# Review of antibody Fv variants against a GNAT family acetyltransferase

The binder covered a mostly helical surface on a GNAT family acetyltransferase from Pseudomonadota. At its centre lay a helix rich in alanine and arginine, bordered by loops, a stretch of strand and further arginines from both ends of the chain. None of these binders was made or assayed; all structures and outcomes were computed.

Target sequence: MLQRTPLATEAMYLMMRRVFADMGYRRYEWKCDALNAPSRAAATRLGFQFEGIFRQALVYKGRNRDTAWFSIIDAEWPALQTAFEKWLAPENFDKDGQQIRRLADFR

Starting Fv: VH: QVQLVQSGAEVKKPGASVKVSCKASGYTSKYYFINWVRQAPGQGLEWMGDINLNDGGPQYDKKFQGRVTMTRDTSISTAYMELSRLRSDDTAVYYCARNEDESDDYYDFDVWGQGTTVTVSS VL: DIQMTQSPSFLSASVGDRVTITCRASQGISSYLAWYQQKPEKAPKRLIYAADRLASGVPSRFSGSGSGTEFTLTISSLQPEDFATYYCQQGSYLPITFGQGTKLEIK

Co-folded model of the target and the binder:
Amino acid sequence: MLQRTPLATEAMYLMMRRVFADMGYRRYEWKCDALNAPSRAAATRLGFQFEGIFRQALVYKGRNRDTAWFSIIDAEWPALQTAFEKWLAPENFDKDGQQIRRLADFR
Amino acid sequence: QVQLVQSGAEVKKPGASVKVSCKASGYTSKYYFINWVRQAPGQGLEWMGDINLNDGGPQYDKKFQGRVTMTRDTSISTAYMELSRLRSDDTAVYYCARNEDESDDYYDFDVWGQGTTVTVSS
Amino acid sequence: DIQMTQSPSFLSASVGDRVTITCRASQGISSYLAWYQQKPEKAPKRLIYAADRLASGVPSRFSGSGSGTEFTLTISSLQPEDFATYYCQQGSYLPITFGQGTKLEIK
């Protein structure tokens, strides 16, 4: 289960920053079971764009499973980086530790 | 603060199509899903599919595959659901609904449109 | 598809009563469970998300519990305005599915 916490979001941000800034990659991929609703929601929140379904990509417990693929590309990263940094800033959390604005609001 | 406002009631004959709109106001991000859920008279809730407003990628329940098309226009923050080859058992209230804005990986619906009644009769 | 089974289908209770509605998933859904209240001719209103988190603006007499396959909605002290139909909803796997509903009638 993916969680929307400052720590979990910051961990994802740091991984993406390493990929784009340090390693110079042109894309970063996310994949999940095509039927996994939480993972689709998480990918969307983090700014990934859906690319397609790989039909019958694997077999699990005797049933075929499709894989949903998402990506972020290098041209998108600068805006996403800014959004992550603004979302993670202390001023975006109230006295109860709740976000004031959503990550998507900064993009 | 976020509102989903749907188009008005429709009366259709069997075999026709209907297209329902769902306009988001109060907040216009495109990084979420609009879901379509219908409810036949006296019945429970039935999920039809969703569309991601960012990339336009829809997912449909298999029972509607081939008859339903979900689209969006991000410039006016509006999602659409079109159902073709209507039958009398498609008579229902059709709702659009949004993922909860405080939930980054939960898939539930914090904001619902007011509903659009579609009546299919000869 | 994940089948969601609610019980009871119909419940009659008095103002002030503690009522409990249960929801069973046909396979594990972790904590990806929401509860909705629907009054006649109105859209559903979310009460609980993530199995046990109270939605904003919902009275504290509503609470949720459970994980995996068994979930419970509790109203600690029933009020006249709680007359409605209640639905559970799993958000773990597509297609999203709802329980068949519990109609709560106030004596």

Numbering runs sequentially along each chain and follows no antibody scheme. In the starting model, heavy Phe33 rested against target Arg40 and Thr44, heavy Asp50 formed a salt bridge with that arginine, and heavy Asn52 hydrogen-bonded to the threonine. Light Ser92 and Leu94 paired through their backbones with target Ala37 and Leu35, while heavy Tyr27 and Tyr31 reached the target's C-terminal segment.

Each step was made from, and compared with, the best design up to that point, called the reference. The starting Fv was the first reference.

## 1. Heavy Tyr31→Glu

Heavy Tyr31→Glu was assessed, and the binder was predicted to fall far short of the reference. The tyrosine had lain against target Ala104 and Arg107, whereas the glutamate variant could not be placed reliably on the target. An acid near an arginine can look attractive, but the result suggested that the ring's broad surface mattered more here than opposite charge. The mutation was dropped.

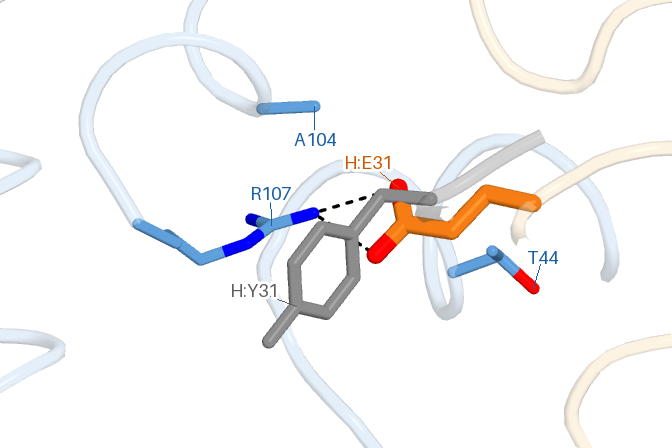
Heavy Tyr31→Glu, with the old side chain in gray, the new one in orange, and target Thr44, Ala104 and Arg107 in blue. Only one of the repeated predictions is pictured each time, with dashes for its possible hydrogen bonds; the text counts only contacts that most of the models share.

## 2. Heavy Asp101→Pro

With heavy Asp101→Pro, the complex was predicted to form more readily. The aspartate had touched target Arg102 and hydrogen-bonded through its backbone to target Arg4. Proline instead sat against Ala41, Thr44 and Arg45 on the target's central helix, and heavy Asp104 gained a salt bridge to target Arg4. A compact, nonpolar ring probably suited the surface around the alanine, and may also have steadied CDR-H3. This variant became the reference.

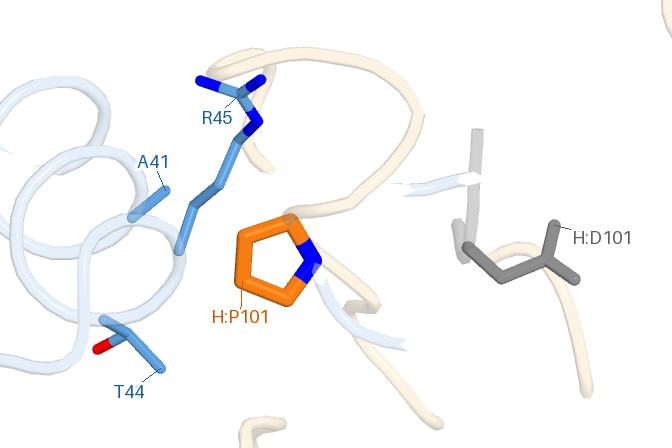
Heavy Asp101→Pro, shown with target Ala41, Thr44 and Arg45.

## 3. Heavy Gly57→Trp + heavy Ser103→Gln

The set heavy Gly57→Trp + heavy Ser103→Gln stood about level with the reference in the predictions. Tryptophan covered target Phe50, which glycine had only grazed. Glutamine lacked the serine's backbone hydrogen bond to target Arg4 and made only glancing contacts. Elsewhere, heavy Tyr27 moved its hydrogen bond from target Arg102 to Asp105, and heavy Asp55 left target Gln49. Gains and losses may have cancelled, and neither mutation was kept.

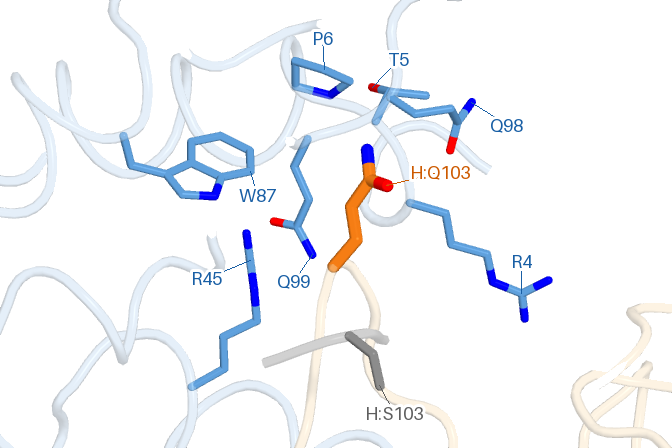
Heavy Ser103→Gln amid target residues including Arg4, Arg45, Trp87 and Gln99.

## 4. Heavy Tyr27→Leu + light Leu94→Pro

On assessment of heavy Tyr27→Leu + light Leu94→Pro, the modelled binder underperformed the reference by a wide margin. No dependable binding geometry emerged. Heavy Tyr27 had leaned on target Arg102 and formed a hydrogen bond that a leucine side chain cannot supply. Light Leu94 had shared a backbone hydrogen bond with target Leu35, which proline, lacking an amide hydrogen, could have disrupted. Either mutation might have been responsible, and both were discarded.

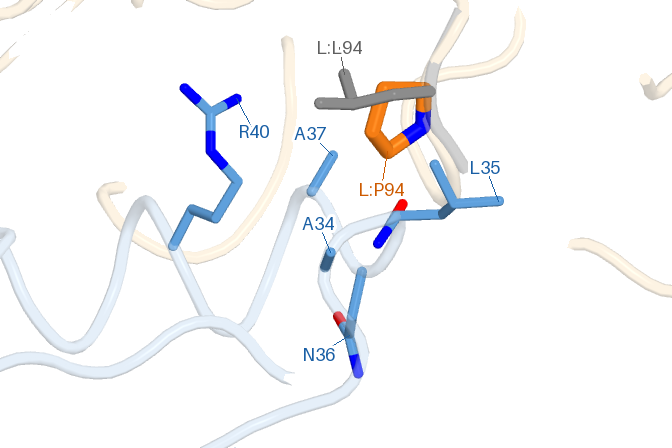
Light Leu94→Pro beside target Ala34, Leu35, Asn36, Ala37 and Arg40.

## 5. Heavy Phe33→Tyr

When the binder underwent heavy Phe33→Tyr, its complex was expected to form far less readily. Phenylalanine had fitted against target Arg40 and Thr44, and adding just a hydroxyl left the model without a convincing complex. The likely reading was that this site had no room for the extra group, or no partner to repay the cost of burying it. Phenylalanine stayed.

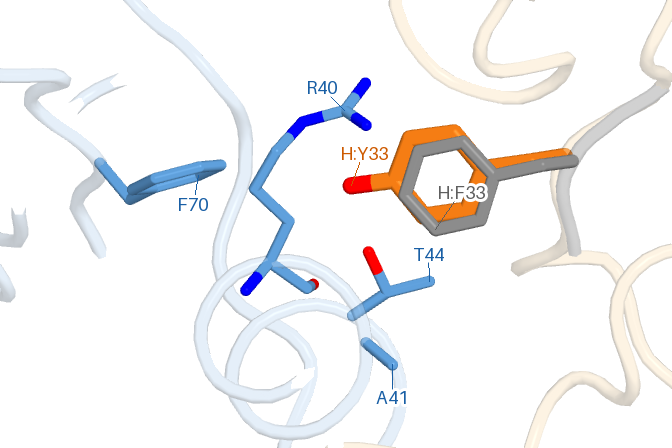
Heavy Phe33→Tyr with target Arg40, Ala41, Thr44 and Phe70.

## 6. Heavy Phe33→Trp + heavy Tyr107→Leu

For heavy Phe33→Trp + heavy Tyr107→Leu, the computed standing was far below the reference. The pair enlarged the ring facing target Arg40 and Thr44 and removed the ring lying on target Ala37, and the binder's placement became uncertain. Crowding at heavy position 33 would agree with step 5, although the leucine's share could not be separated out. Neither mutation went forward.

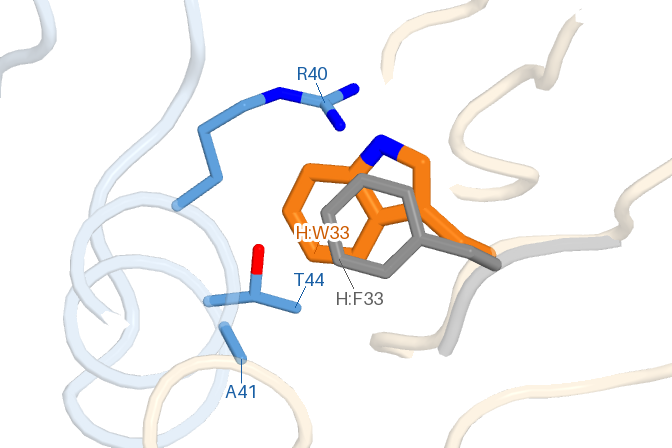
Heavy Phe33→Trp near target Arg40, Ala41 and Thr44.

## 7. Heavy Tyr32→Arg

Heavy Tyr32→Arg was evaluated, and the binder was predicted to do much worse than the reference. The tyrosine had only brushed target Thr44, so direct contacts did not explain why the variant had no well-defined position on the target. The ring may have supported CDR-H1, or the added positive charge may have been repelled by nearby target arginines. The reference was unchanged.

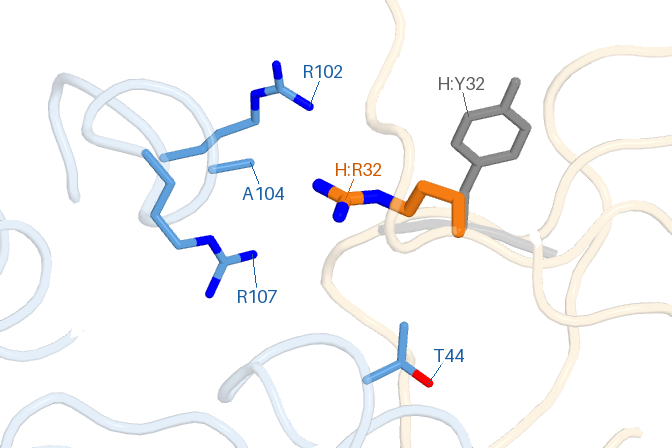
Heavy Tyr32→Arg with target Thr44, Arg102, Ala104 and Arg107.

## 8. Heavy Asn99→Pro + light Leu94→Phe

Given heavy Asn99→Pro + light Leu94→Phe, the complex was predicted to form less readily. Phenylalanine preserved the leucine's contacts, including the backbone bond to target Leu35, and also reached target Ala37. Proline made no lasting contact where asparagine had skimmed target Ala41.

Heavy Asp104 gained a salt bridge to target Arg45, but heavy Tyr27 came away from target Arg102 and heavy Phe33 from target Arg40. These losses may have outweighed the gains, though they could not be assigned to either mutation. Both were dropped.

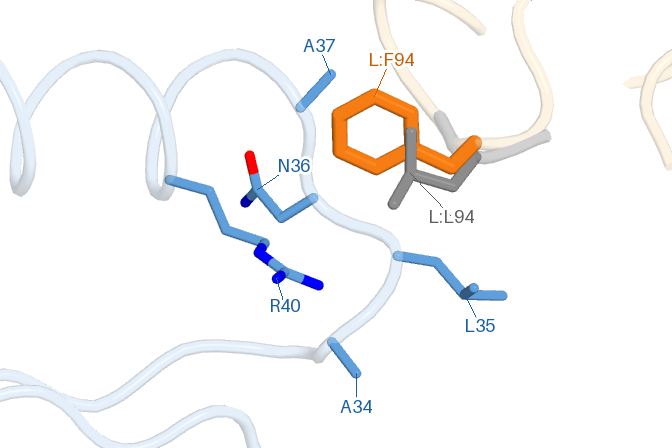
Light Leu94→Phe alongside target Ala34, Leu35, Asn36, Ala37 and Arg40.

## 9. Heavy Tyr31→Phe

In predicted standing, heavy Tyr31→Phe roughly matched the reference. In these models both rings lay against target Gly47 and Arg107, although the variant lost the hydrogen bond from heavy Tyr27 to target Arg102. Taken with step 1, this suggested that heavy position 31 depended on its aromatic ring and could spare the hydroxyl. Tyrosine was retained.

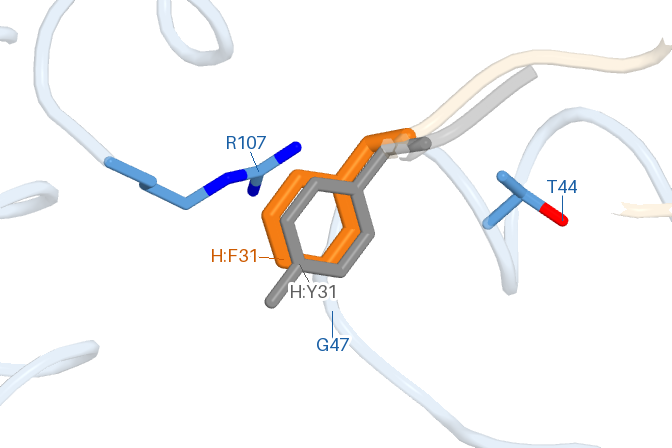
Heavy Tyr31→Phe with target Thr44, Gly47 and Arg107.

## 10. Heavy Glu102→Met

Assessed with heavy Glu102→Met, the binder was predicted to perform much like the reference. Glutamate had formed salt bridges with target Arg45 and Arg107 and hydrogen bonds to the backbone of target Leu103 and Ala104. Methionine kept only the contact with target Arg102. Meanwhile heavy Tyr31 reached target Ala104, heavy Phe33 reached target Ala41, and heavy Asp104 lost its bridge to target Arg4.

Polar bonds compete with water, so the glutamate's may have been worth little overall, or the new packing may have compensated. The mutation was not adopted.

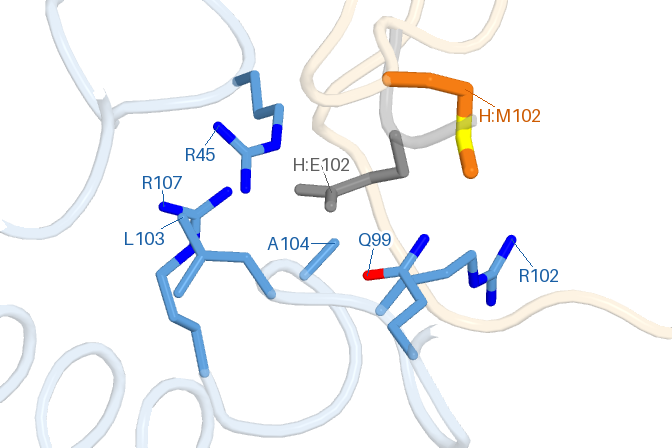
Heavy Glu102→Met among target Arg45, Gln99, Arg102, Leu103, Ala104 and Arg107.

## 11. Heavy Asn99→Val

Once the binder carried heavy Asn99→Val, its complex was expected to form more readily. Asparagine had scarcely reached target Ala41, and valine had no consistent target contact. Heavy Phe33 gained contact with that alanine, while the bridge from heavy Asp104 to target Arg4 disappeared. The same shifts had brought no advantage in step 10, so contacts alone did not explain the gain. Valine may have helped shape the base of CDR-H3, and it joined heavy Pro101 in the new reference.

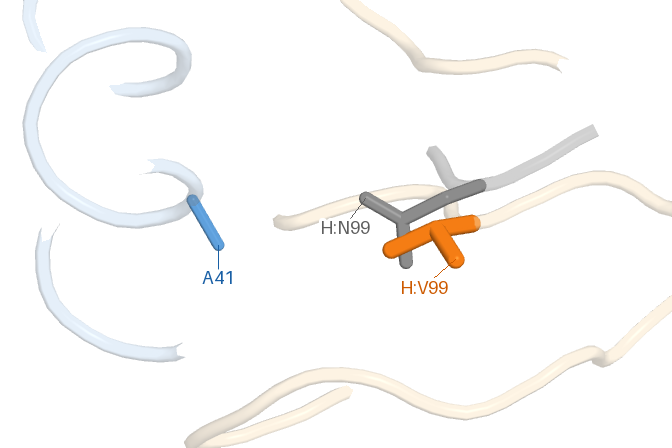
Heavy Asn99→Val, shown with target Ala41.

## 12. Heavy Ser29→Gly

The computed standing of heavy Ser29→Gly was about equal to that of the reference. Serine had made marginal contact with target Ala104, and glycine made none that persisted. The side chain appeared to contribute little, and the extra backbone freedom had no evident cost. Serine remained in place.

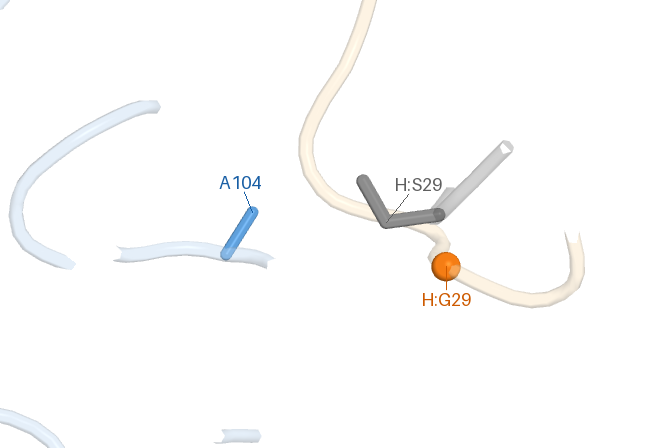
Heavy Ser29→Gly, shown with target Ala104.

## 13. Heavy Asp50→Gln + light Gly91→Glu

Heavy Asp50→Gln + light Gly91→Glu was assessed, and the modelled binder greatly underperformed the reference. Neutral glutamine reduced the salt bridge with target Arg40 to a faint contact, and heavy Phe33 and Gln59 also lost their hold on that arginine. Heavy Asp105 lost a bridge to target Arg4. Light Glu91, like the glycine, only skirted target Ala37 and Pro38.

Disruption around target Arg40 was a plausible cause, but the larger, charged light-chain residue could also have contributed. The pair was rejected.

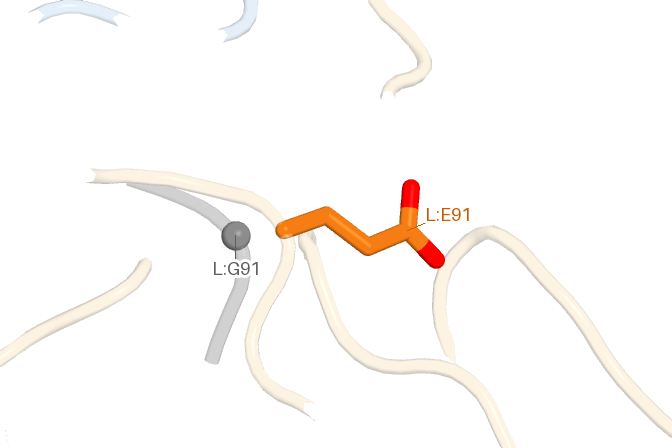
Close-up of light Gly91→Glu, with no target residue near enough to be drawn.

## 14. Heavy Tyr31→Phe + light Tyr32→Asp

With heavy Tyr31→Phe + light Tyr32→Asp, the complex was predicted to form far less readily. In the reference, heavy Tyr31 met target Ala104 and Arg107, and light Tyr32 lay on target Pro38. The variant gave no trustworthy arrangement to compare. Because the heavy mutation had been tolerated on an earlier reference in step 9, suspicion fell on the aspartate, a poor substitute for an aromatic face against proline. Neither was kept.

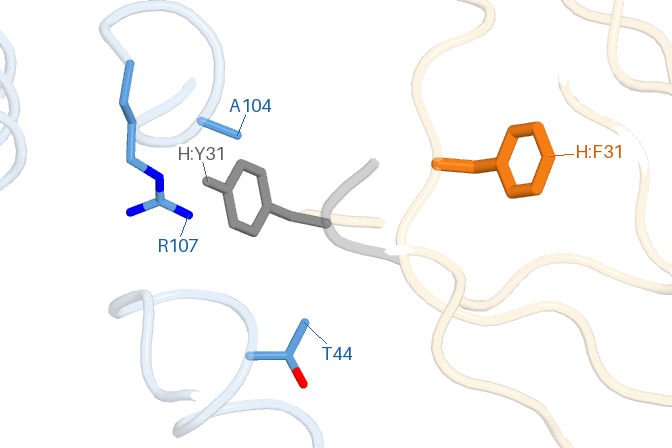
Heavy Tyr31→Phe beside target Thr44, Ala104 and Arg107.

## 15. Heavy Gln59→Tyr

Set against the reference, heavy Gln59→Tyr came out about even in the predictions. Glutamine had rested on target Arg40, whereas tyrosine lay against target Leu35. One contact seemed to replace another of similar value, suggesting some latitude at this position. Glutamine was retained.

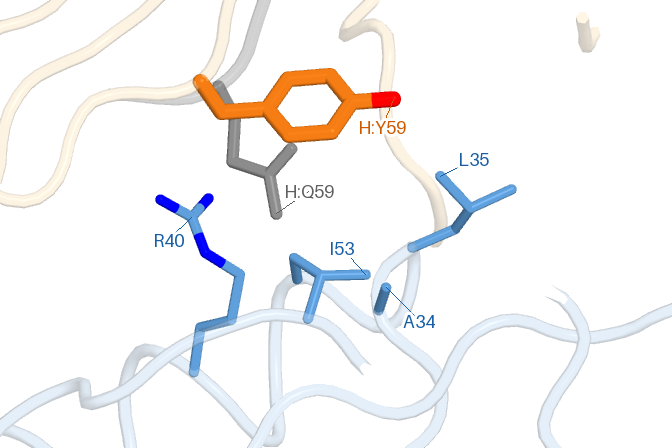
Heavy Gln59→Tyr with target Ala34, Leu35, Arg40 and Ile53.

## 16. Heavy Pro101→Tyr

Heavy Pro101→Tyr was evaluated, and the binder was predicted to underperform the reference. Tyrosine still met target Thr44 and Arg45 but lacked the proline's contact with target Ala41. Heavy Phe33 also withdrew from that alanine, and heavy Glu100 lost its packing against target Arg102. Proline had now ranked above both an acid and a large aromatic residue, which pointed to compact shape or backbone restraint as its advantage. It stayed.

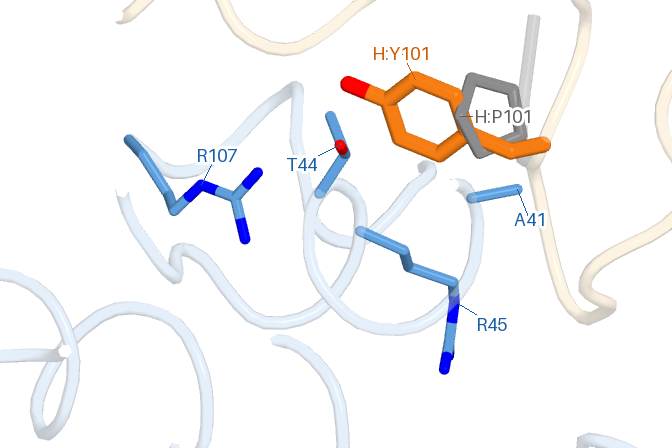
Heavy Pro101→Tyr near target Ala41, Thr44, Arg45 and Arg107.

## 17. Heavy Leu53→Phe + heavy Tyr106→Ser

After heavy Leu53→Phe + heavy Tyr106→Ser, the complex was expected to form more readily. Neither residue at heavy position 53 engaged the target consistently. Nor had heavy Tyr106 in the reference, and the serine only grazed target Ala41. Heavy Asp105 also lost its salt bridge to target Arg4. The contacts did not account for the improvement, and neither mutation could be credited alone. Both were carried forward.

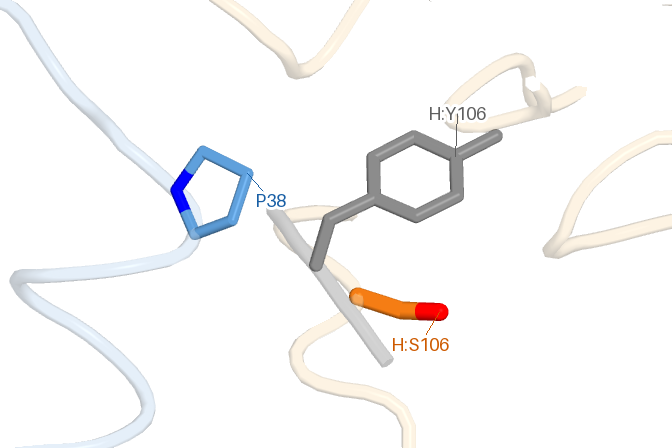
Heavy Tyr106→Ser, shown with target Pro38.

## The resulting design

The best design overall came from step 17 and carried heavy Leu53→Phe + heavy Asn99→Val + heavy Asp101→Pro + heavy Tyr106→Ser, with the light chain unchanged. It was predicted to perform far better than the starting Fv, and its interface was modelled with moderate confidence.

Final Fv: VH: QVQLVQSGAEVKKPGASVKVSCKASGYTSKYYFINWVRQAPGQGLEWMGDINFNDGGPQYDKKFQGRVTMTRDTSISTAYMELSRLRSDDTAVYYCARVEPESDDSYDFDVWGQGTTVTVSS VL: DIQMTQSPSFLSASVGDRVTITCRASQGISSYLAWYQQKPEKAPKRLIYAADRLASGVPSRFSGSGSGTEFTLTISSLQPEDFATYYCQQGSYLPITFGQGTKLEIK

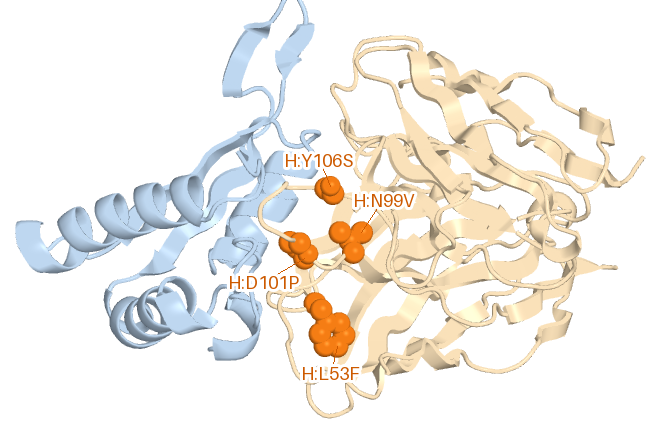
The whole final complex, with the target in pale blue, the binder in pale orange and the side chains that differ from the start as orange spheres.

## What this target asked of a binder

The predictions favored a close fit to the target's central helix. That meant phenylalanine at heavy 33 against target Arg40, Ala41 and Thr44, and proline at heavy 101 against target Ala41, Thr44 and Arg45. An aromatic ring at heavy 31, either tyrosine or phenylalanine, suited the surface by target Arg107.

Evidence from paired mutations was less direct, but it supported keeping an acid at heavy 50 for target Arg40, an aromatic ring at light 32 for target Pro38, and tyrosine at heavy 27. It also supported a residue at light 94 able to bond through its backbone to target Leu35. Away from firm contacts, the predictions preferred valine at heavy 99 and the combination of heavy Phe53 and Ser106. Heavy positions 29, 59 and 102, and 57 with 103, tolerated the mutations tried without clear gain.

The models argued against larger rings at heavy 33 or 101, and against charged replacements for the tyrosines at heavy 31, heavy 32 and probably light 32. Proline at light 94 remained suspect. Although this surface was rich in arginine, salt bridges outside the one to target Arg40 were a poor guide to ranking, and the predictions more consistently favored snug aromatic and compact nonpolar contacts.